Mutating a nanobody against a bacterial YolD-like protein

Target sequence: MSDRARQFMPFSPLKGYYDLIEKCERIKEPKIELTEDMLEIISQKLNKIEKGIMIKVKYYDVDSYVEIEGMISNIDKIYNNLTVIKTVIKFEDIYDISFV

Starting nanobody sequence: QVQLVESGGGLVQAGGSLRLSCAASGSNAIILYMGWYRQAPGKQRELVATIGSLGKTKYADSVKGRFTISRDNAKNTVYLQMNSLKPEDTAVYYCRHVVLVGMTLRRYWGQGTQVTVSS

Predicted complex (target, then binder):
Amino acid sequence: MSDRARQFMPFSPLKGYYDLIEKCERIKEPKIELTEDMLEIISQKLNKIEKGIMIKVKYYDVDSYVEIEGMISNIDKIYNNLTVIKTVIKFEDIYDISFV
Amino acid sequence: QVQLVESGGGLVQAGGSLRLSCAASGSNAIILYMGWYRQAPGKQRELVATIGSLGKTKYADSVKGRFTISRDNAKNTVYLQMNSLKPEDTAVYYCRHVVLVGMTLRRYWGQGTQVTVSS
Repeated sequence: MSDRARQFMPFSPLKGYYDLIEKCERIKEPKIELTEDMLEIISQKLNKIEKGIMIKVKYYDVDSYVEIEGMISNIDKIYNNLTVIKTVIKFEDIYDISFV
Repeated sequence: QVQLVESGGGLVQAGGSLRLSCAASGSNAIILYMGWYRQAPGKQRELVATIGSLGKTKYADSVKGRFTISRDNAKNTVYLQMNSLKPEDTAVYYCRHVVLVGMTLRRYWGQGTQVTVSS
């Protein structure tokens, strides 16, 4: 989630209002069917990750794509997810991984 | 360990229809793509149709409008409805699945099923 309203108001209910408006303005987008070539690239990148490295990951979150950057805190090969800081991301929802 | 079991091939007259099915068995795999390929005698194996996990389909130009691919995710099964069959559709039809096993993308093929279209 972006906080694009923080530049407007320091201490008012209006700041909370702008934060809510920004969430309502989040552009909804359909999940993209990745090509086999794109999936191969993601799989190759997944095999290079390990706990403790910094990545930037773009993934599908409920109704839109979100990009976060942070340290990998966990990789779960049984349940097919990874955790970036405290965000659990299913492998099947990943659009792109970049190494920082 | 994904195993593909194909059925539905056979001999059919031109203009007829066949429905191929291919069921996948295996543990905790995420099946990303399912598809059908075919190989006629003396020719290279060619794509017939694919269907992704979100239902997006792709067809060879030679089969568009006549063939329909579908999948049943609950049964891990892909289908190919083949209508208005022509003698040039005669081939061995192979099921293919693209599967994510842990973090590794793996590809599995069926053993093939013969489709013969008589004129």

The site on the YolD-like protein ran from a loop containing Lys31, Glu33 and Leu34 along a helical stretch bearing Glu36, Leu39, Glu40, Ser43, Leu46 and Asn47, with Lys77, Asn80, Phe91 and Glu92 nearby. The nanobody's CDR2 faced the loop, CDR3 lay along the helix, and CDR1 reached Leu34, Leu39 and Asn80. Residues are numbered sequentially along each chain, not by an antibody scheme.

All structures, and all verdicts on whether binding rose, fell or held, came from computation rather than measurement. Each variant was compared with its parent, the best design up to that point.

Variant 1. Leu54 in CDR2, which packed against the target's Lys31 and Glu33 and hydrogen-bonded to Glu33 through its backbone, was mutated to Gly. The change was predicted to impair binding. Gly54 kept the backbone bond but lost the packing, and the nanobody's Ser53, Gly55 and Lys56 each lost a hydrogen bond to Glu33. The leucine probably helped hold the whole loop in position.

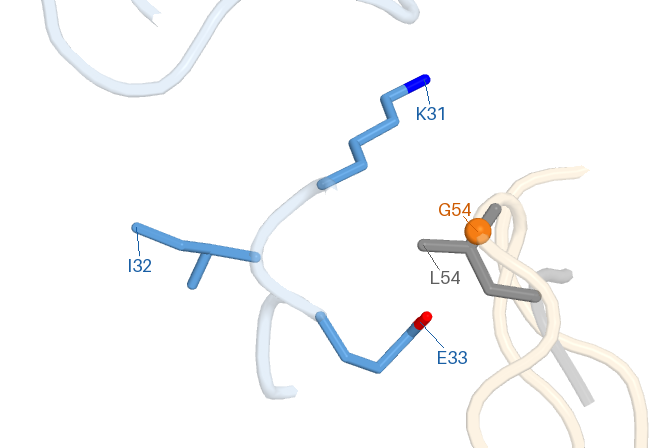
Leu54 to Gly beside target Lys31, Ile32 and Glu33, with the old side chain in gray, the new residue in orange and the target in blue. These views use one predicted model apiece and draw its polar contacts as dashes; a bond that most other predictions lack is treated as absent in the text.

Variant 2. The same Leu54, resting on the target's Lys31 and Glu33, was changed to Phe. This variant underperformed in silico. The ring packed on both residues, but neighboring Gly55 lost its backbone bond to Glu33. Together with the glycine result, this suggested that the loop needed a side chain of leucine's size and shape to sit well.

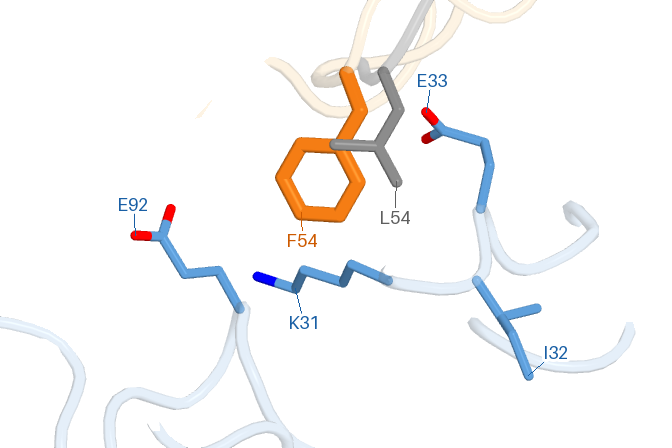
Leu54 to Phe with target Lys31, Ile32, Glu33 and Glu92.

Variant 3. Asn28 in CDR1 only grazed the target's Ile78 and Asn80, and was mutated to Asp. Predicted affinity was essentially unchanged, so the parent stayed. Asp28 made no lasting contact, and the nanobody's Val98 lost its packing on target Glu36. Position 28 was probably too peripheral for the added charge to matter.

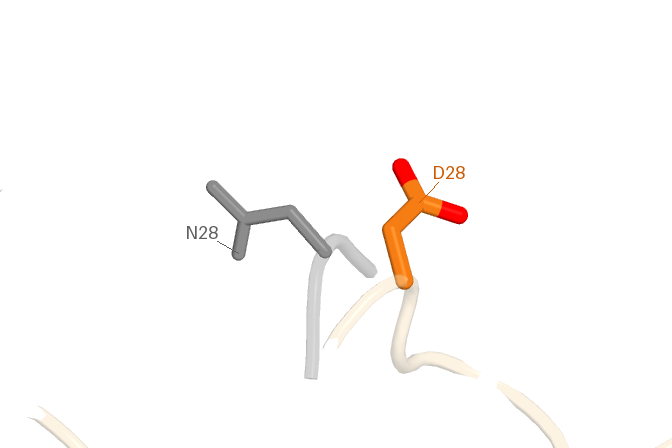
Asn28 to Asp, with the old binder superimposed on the new pose and no target residue near enough to draw.

Variant 4. Tyr33 in CDR1 hydrogen-bonded to the backbone of the target's Leu34 and packed on Leu34, Thr35 and Leu39. Mutating it to Ile was predicted to improve binding, and this variant became the parent. Ile33 gave up the hydrogen bond and packed on Glu36 and Leu39. A compact, branched hydrophobe may have fitted against the helix better than the long ring. A buried hydrogen bond can be worth little, since its partners must first shed water.

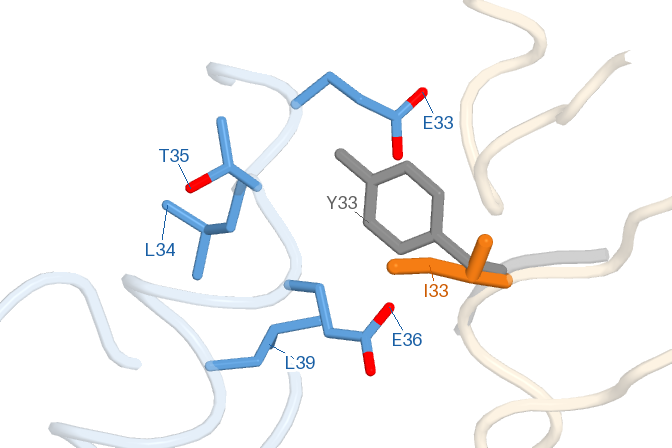
Tyr33 to Ile with target Glu33, Leu34, Thr35, Glu36 and Leu39.

Variant 5. Leu105 in CDR3, which lay against the target's Leu39 and Glu40 and made a backbone hydrogen bond to Ser43, was mutated to Arg. Predicted affinity decreased sharply. Arg105 bonded to the backbone of Leu39 and packed on Leu39 and Ser43, but formed no salt bridge with Glu40. Elsewhere, Ser53 and Lys56 lost hydrogen bonds to target Glu33, and Met103 lost a contact with target Ile49. A long, charged side chain on this nonpolar patch probably shifted the whole nanobody.

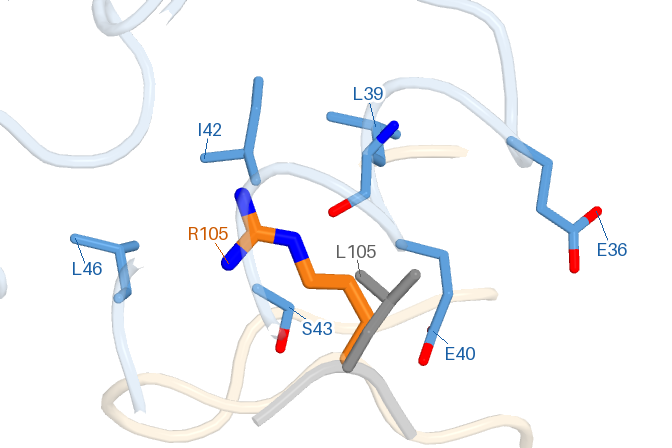
Leu105 to Arg with target Glu36, Leu39, Glu40, Ile42, Ser43 and Leu46.

Variant 6. Arg107 in CDR3 formed salt bridges with the target's Glu36 and Glu40, and was changed to Ser. The mutation was expected to reduce affinity greatly. Ser107 had no stable contact with the target, and Ser53 lost a hydrogen bond to Glu33. The two glutamates lay one helical turn apart, where a single arginine could engage both, and losing that pairing likely explained the drop.

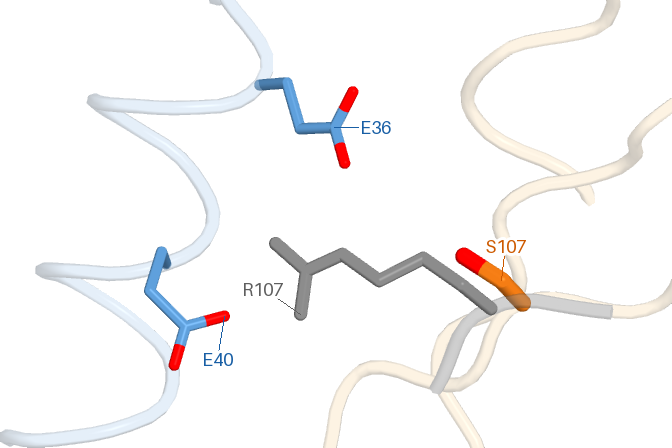
Arg107 to Ser with target Glu36 and Glu40.

Variant 7. Gly55 in CDR2, whose backbone hydrogen-bonded to the target's Glu33, was mutated to Asn. The variant performed about as well as the parent in silico and was not kept. Asn55 made the same bond and added no contact. Asparagine often tolerates the turn conformations that glycine adopts, which may be why the swap made little difference.

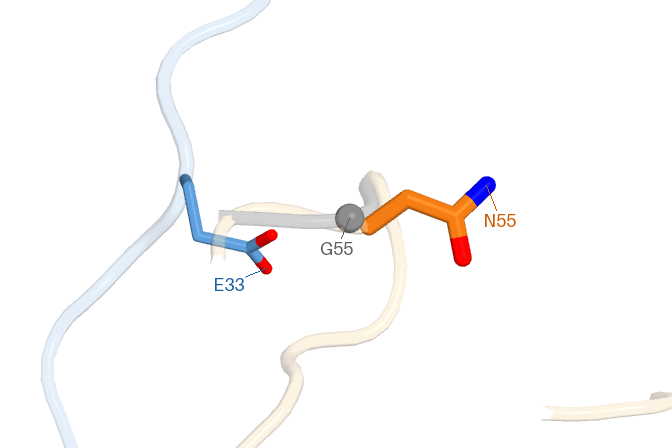
Gly55 to Asn with target Glu33.

Variant 8. Ile30 in CDR1 packed on the target's Asn80 and was changed to Trp. Binding was predicted to stay about the same. The indole rested on Glu92 instead, while Met103 lost its contact with target Ile49. At this polar edge of the site, extra bulk apparently just traded one modest contact for another.

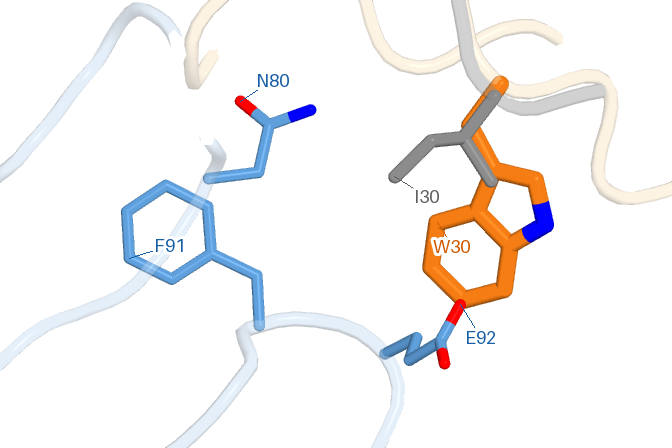
Ile30 to Trp with target Asn80, Phe91 and Glu92.

Variant 9. Leu105, the CDR3 residue against the target's Leu39, Glu40 and Ser43, was mutated to Glu. This was predicted to impair binding severely. The complex could not be modelled with confidence, so no new contacts could be assigned. Repulsion from Glu36 and Glu40 was plausible, but since arginine also fared badly, the shared cause was more likely the replacement of a hydrophobe with a charge.

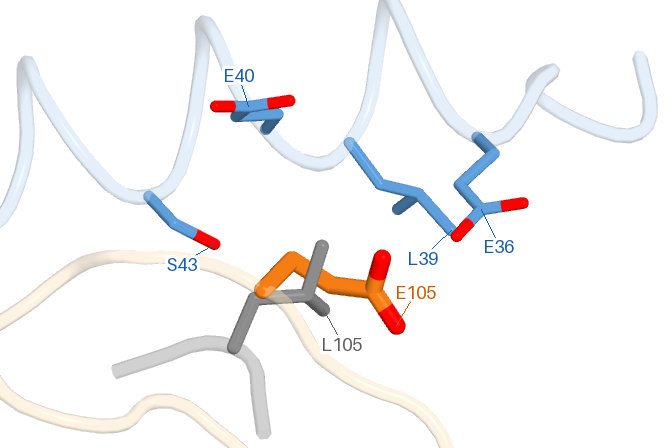
Leu105 to Glu with target Glu36, Leu39, Glu40 and Ser43.

Variant 10. The parent's Ile33, packed on the target's Glu36 and Leu39, was changed to Ser. Predicted affinity decreased. Ser33 held no steady contact, and new packing between Arg107 and target Glu36 did not make up for it. With isoleucine ahead of both tyrosine and serine, this position seemed to favor a medium-sized nonpolar side chain.

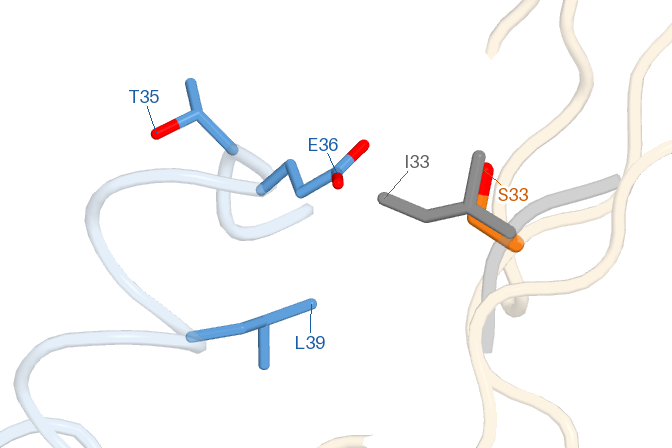
Ile33 to Ser with target Thr35, Glu36 and Leu39.

Variant 11. Gly102 in CDR3, in only marginal contact with the target's Lys77, Asn80 and Phe91, was mutated to Asp. The change was expected to enhance affinity and was carried forward. Asp102 merely brushed Asn47 and Lys77, so direct contacts did not explain the gain. Longer-range attraction to Lys77 or a less flexible loop might have contributed.

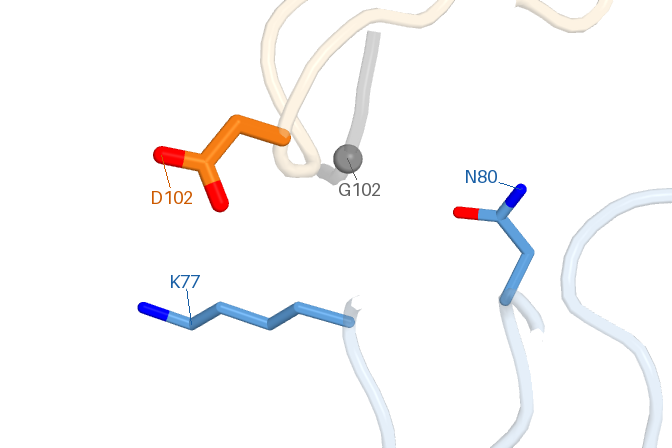
Gly102 to Asp with target Lys77 and Asn80.

Variant 12. Ile30, still packed on the target's Asn80, was mutated to Ser. The computed effect on binding was negligible. Ser30 lightly touched Glu92, and Val98 lost its packing on target Glu36. The isoleucine's contact with Asn80 had apparently been worth little.

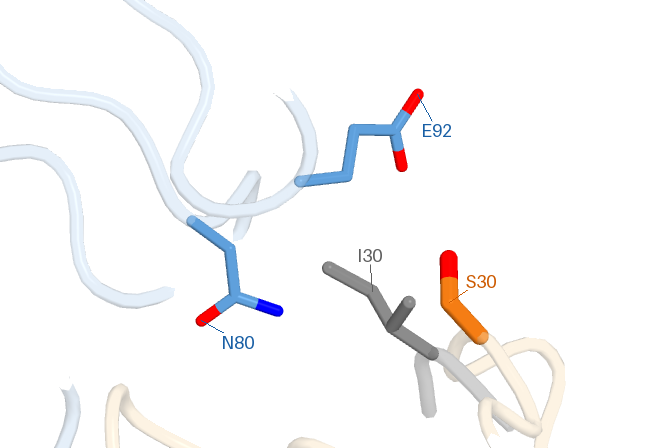
Ile30 to Ser with target Asn80 and Glu92.

Variant 13. Ser53 in CDR2 hydrogen-bonded to the target's Glu33 through both its backbone and its side chain. Changing it to Thr left predicted affinity about level, and serine was retained. Thr53 preserved both bonds, presumably because it offered the same hydroxyl, while its extra methyl found nothing new to touch.

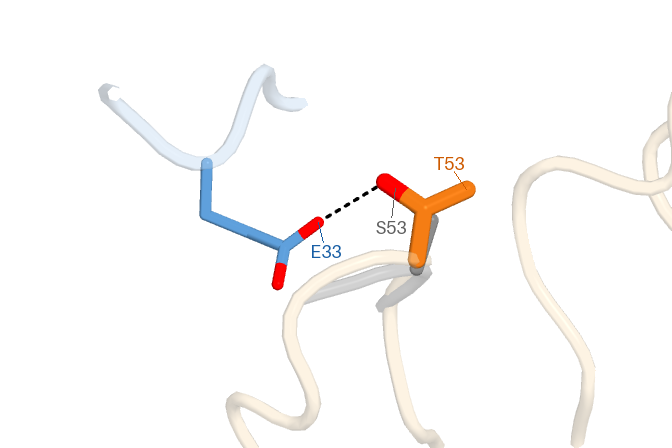
Ser53 to Thr with target Glu33.

Variant 14. Ile30, the CDR1 contact to the target's Asn80, was changed to Ala. This variant roughly matched the parent in silico. Ala30 had no persistent contact, and Val98 again came away from target Glu36. Since large, small and polar replacements all did about equally well, position 30 probably contributed little, and isoleucine remained.

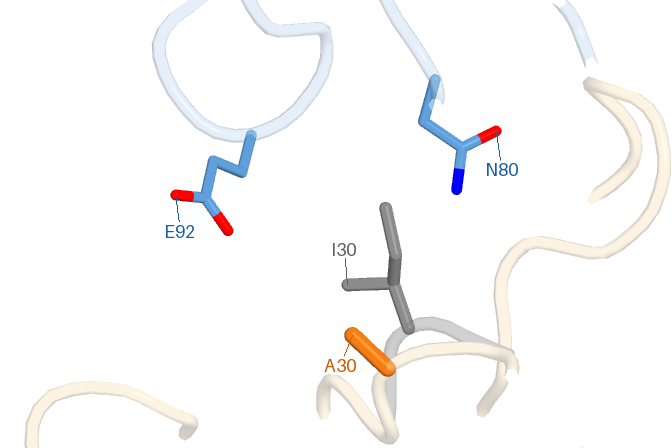
Ile30 to Ala with target Asn80 and Glu92.

Variant 15. Lys56 in CDR2, which packed on the target's Glu33 and bonded to it through the backbone, was mutated to His. No real change in affinity was predicted, and the parent stood. His56 reproduced both interactions. The lysine had formed no salt bridge, so its charge was probably dispensable.

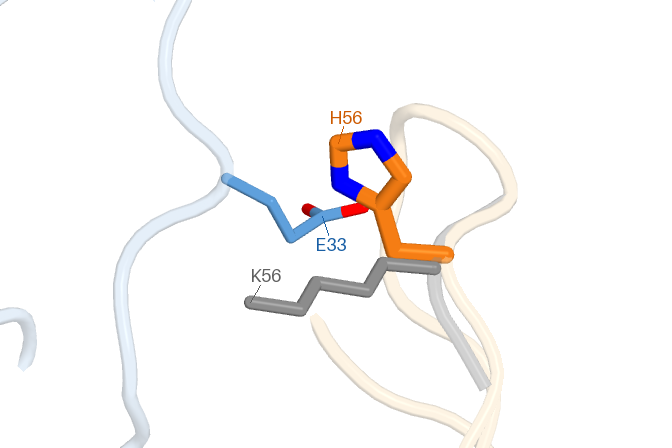
Lys56 to His with target Glu33.

Variant 16. Gly52 in CDR2 scarcely reached the target's Glu33 and was changed to Ala. The mutation was predicted to be neutral and was not adopted. The new methyl packed on Glu33, but the nanobody's Thr104 lost a hydrogen bond to target Asn47. The small gain and loss may have offset each other.

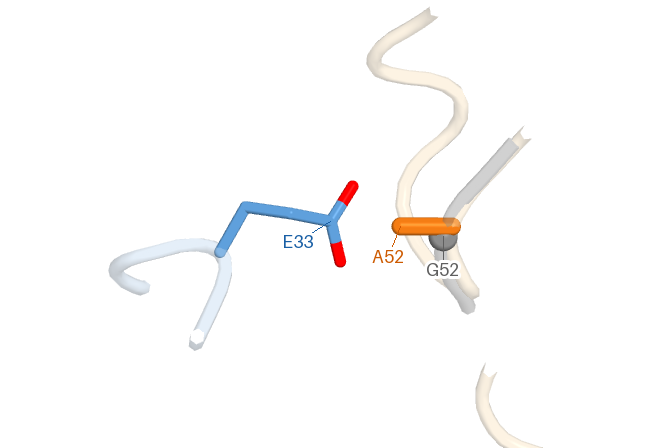
Gly52 to Ala with target Glu33.

Variant 17. Leu32 in CDR1, which packed on the target's Leu39, was mutated to Phe. The variant outperformed its parent in silico and replaced it. Phe32 kept the Leu39 contact and also reached Glu92, and neighboring Ile30 gained packing on Glu92 too. The larger ring probably filled space that leucine had left open between these two parts of the target.

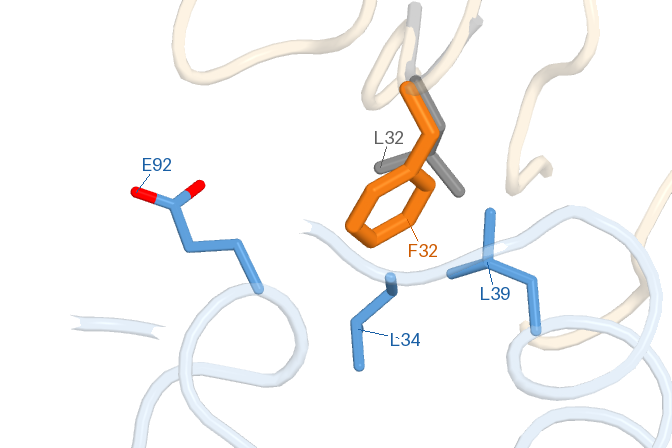
Leu32 to Phe with target Leu34, Leu39 and Glu92.

The best design combined Tyr33 to Ile, Gly102 to Asp and Leu32 to Phe. It was predicted to bind far better than the starting nanobody, and its interface was modelled with confidence.

Final nanobody sequence: QVQLVESGGGLVQAGGSLRLSCAASGSNAIIFIMGWYRQAPGKQRELVATIGSLGKTKYADSVKGRFTISRDNAKNTVYLQMNSLKPEDTAVYYCRHVVLVDMTLRRYWGQGTQVTVSS

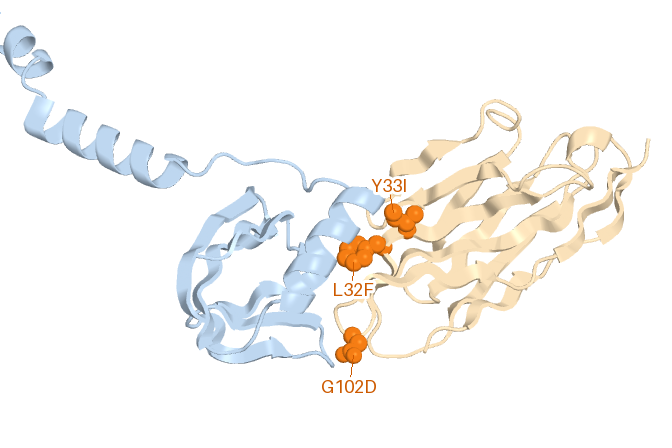
The final complex, with the target in pale blue, the nanobody in pale orange and the side chains that differ from the start as orange spheres.

Overall, the predictions favored hydrophobic cover for the target's Leu39: an aromatic ring at nanobody position 32, a medium-sized branched side chain at 33 and leucine at 105. Beside that patch, they favored Arg107 bridging the target's Glu36 and Glu40, and they preferred Asp to Gly at 102, near target Lys77. The target's Glu33 was held by hydrogen bonds from nanobody residues 53 to 56, mostly through the backbone, with leucine the best side chain tried at 54. The nanobody's Arg96 also paired with Glu36, and its Met103 packed among target Leu46, Ile49, Ile75, Lys77 and Phe91, but neither was mutated, so their importance remained untested.

Nanobody positions 28, 30, 52, 53, 55 and 56 tolerated the substitutions tried without predicted benefit. The predictions argued most strongly against a charge of either sign at 105 and against losing the arginine at 107. They also disfavored glycine or phenylalanine at 54, and serine or a return to tyrosine at 33.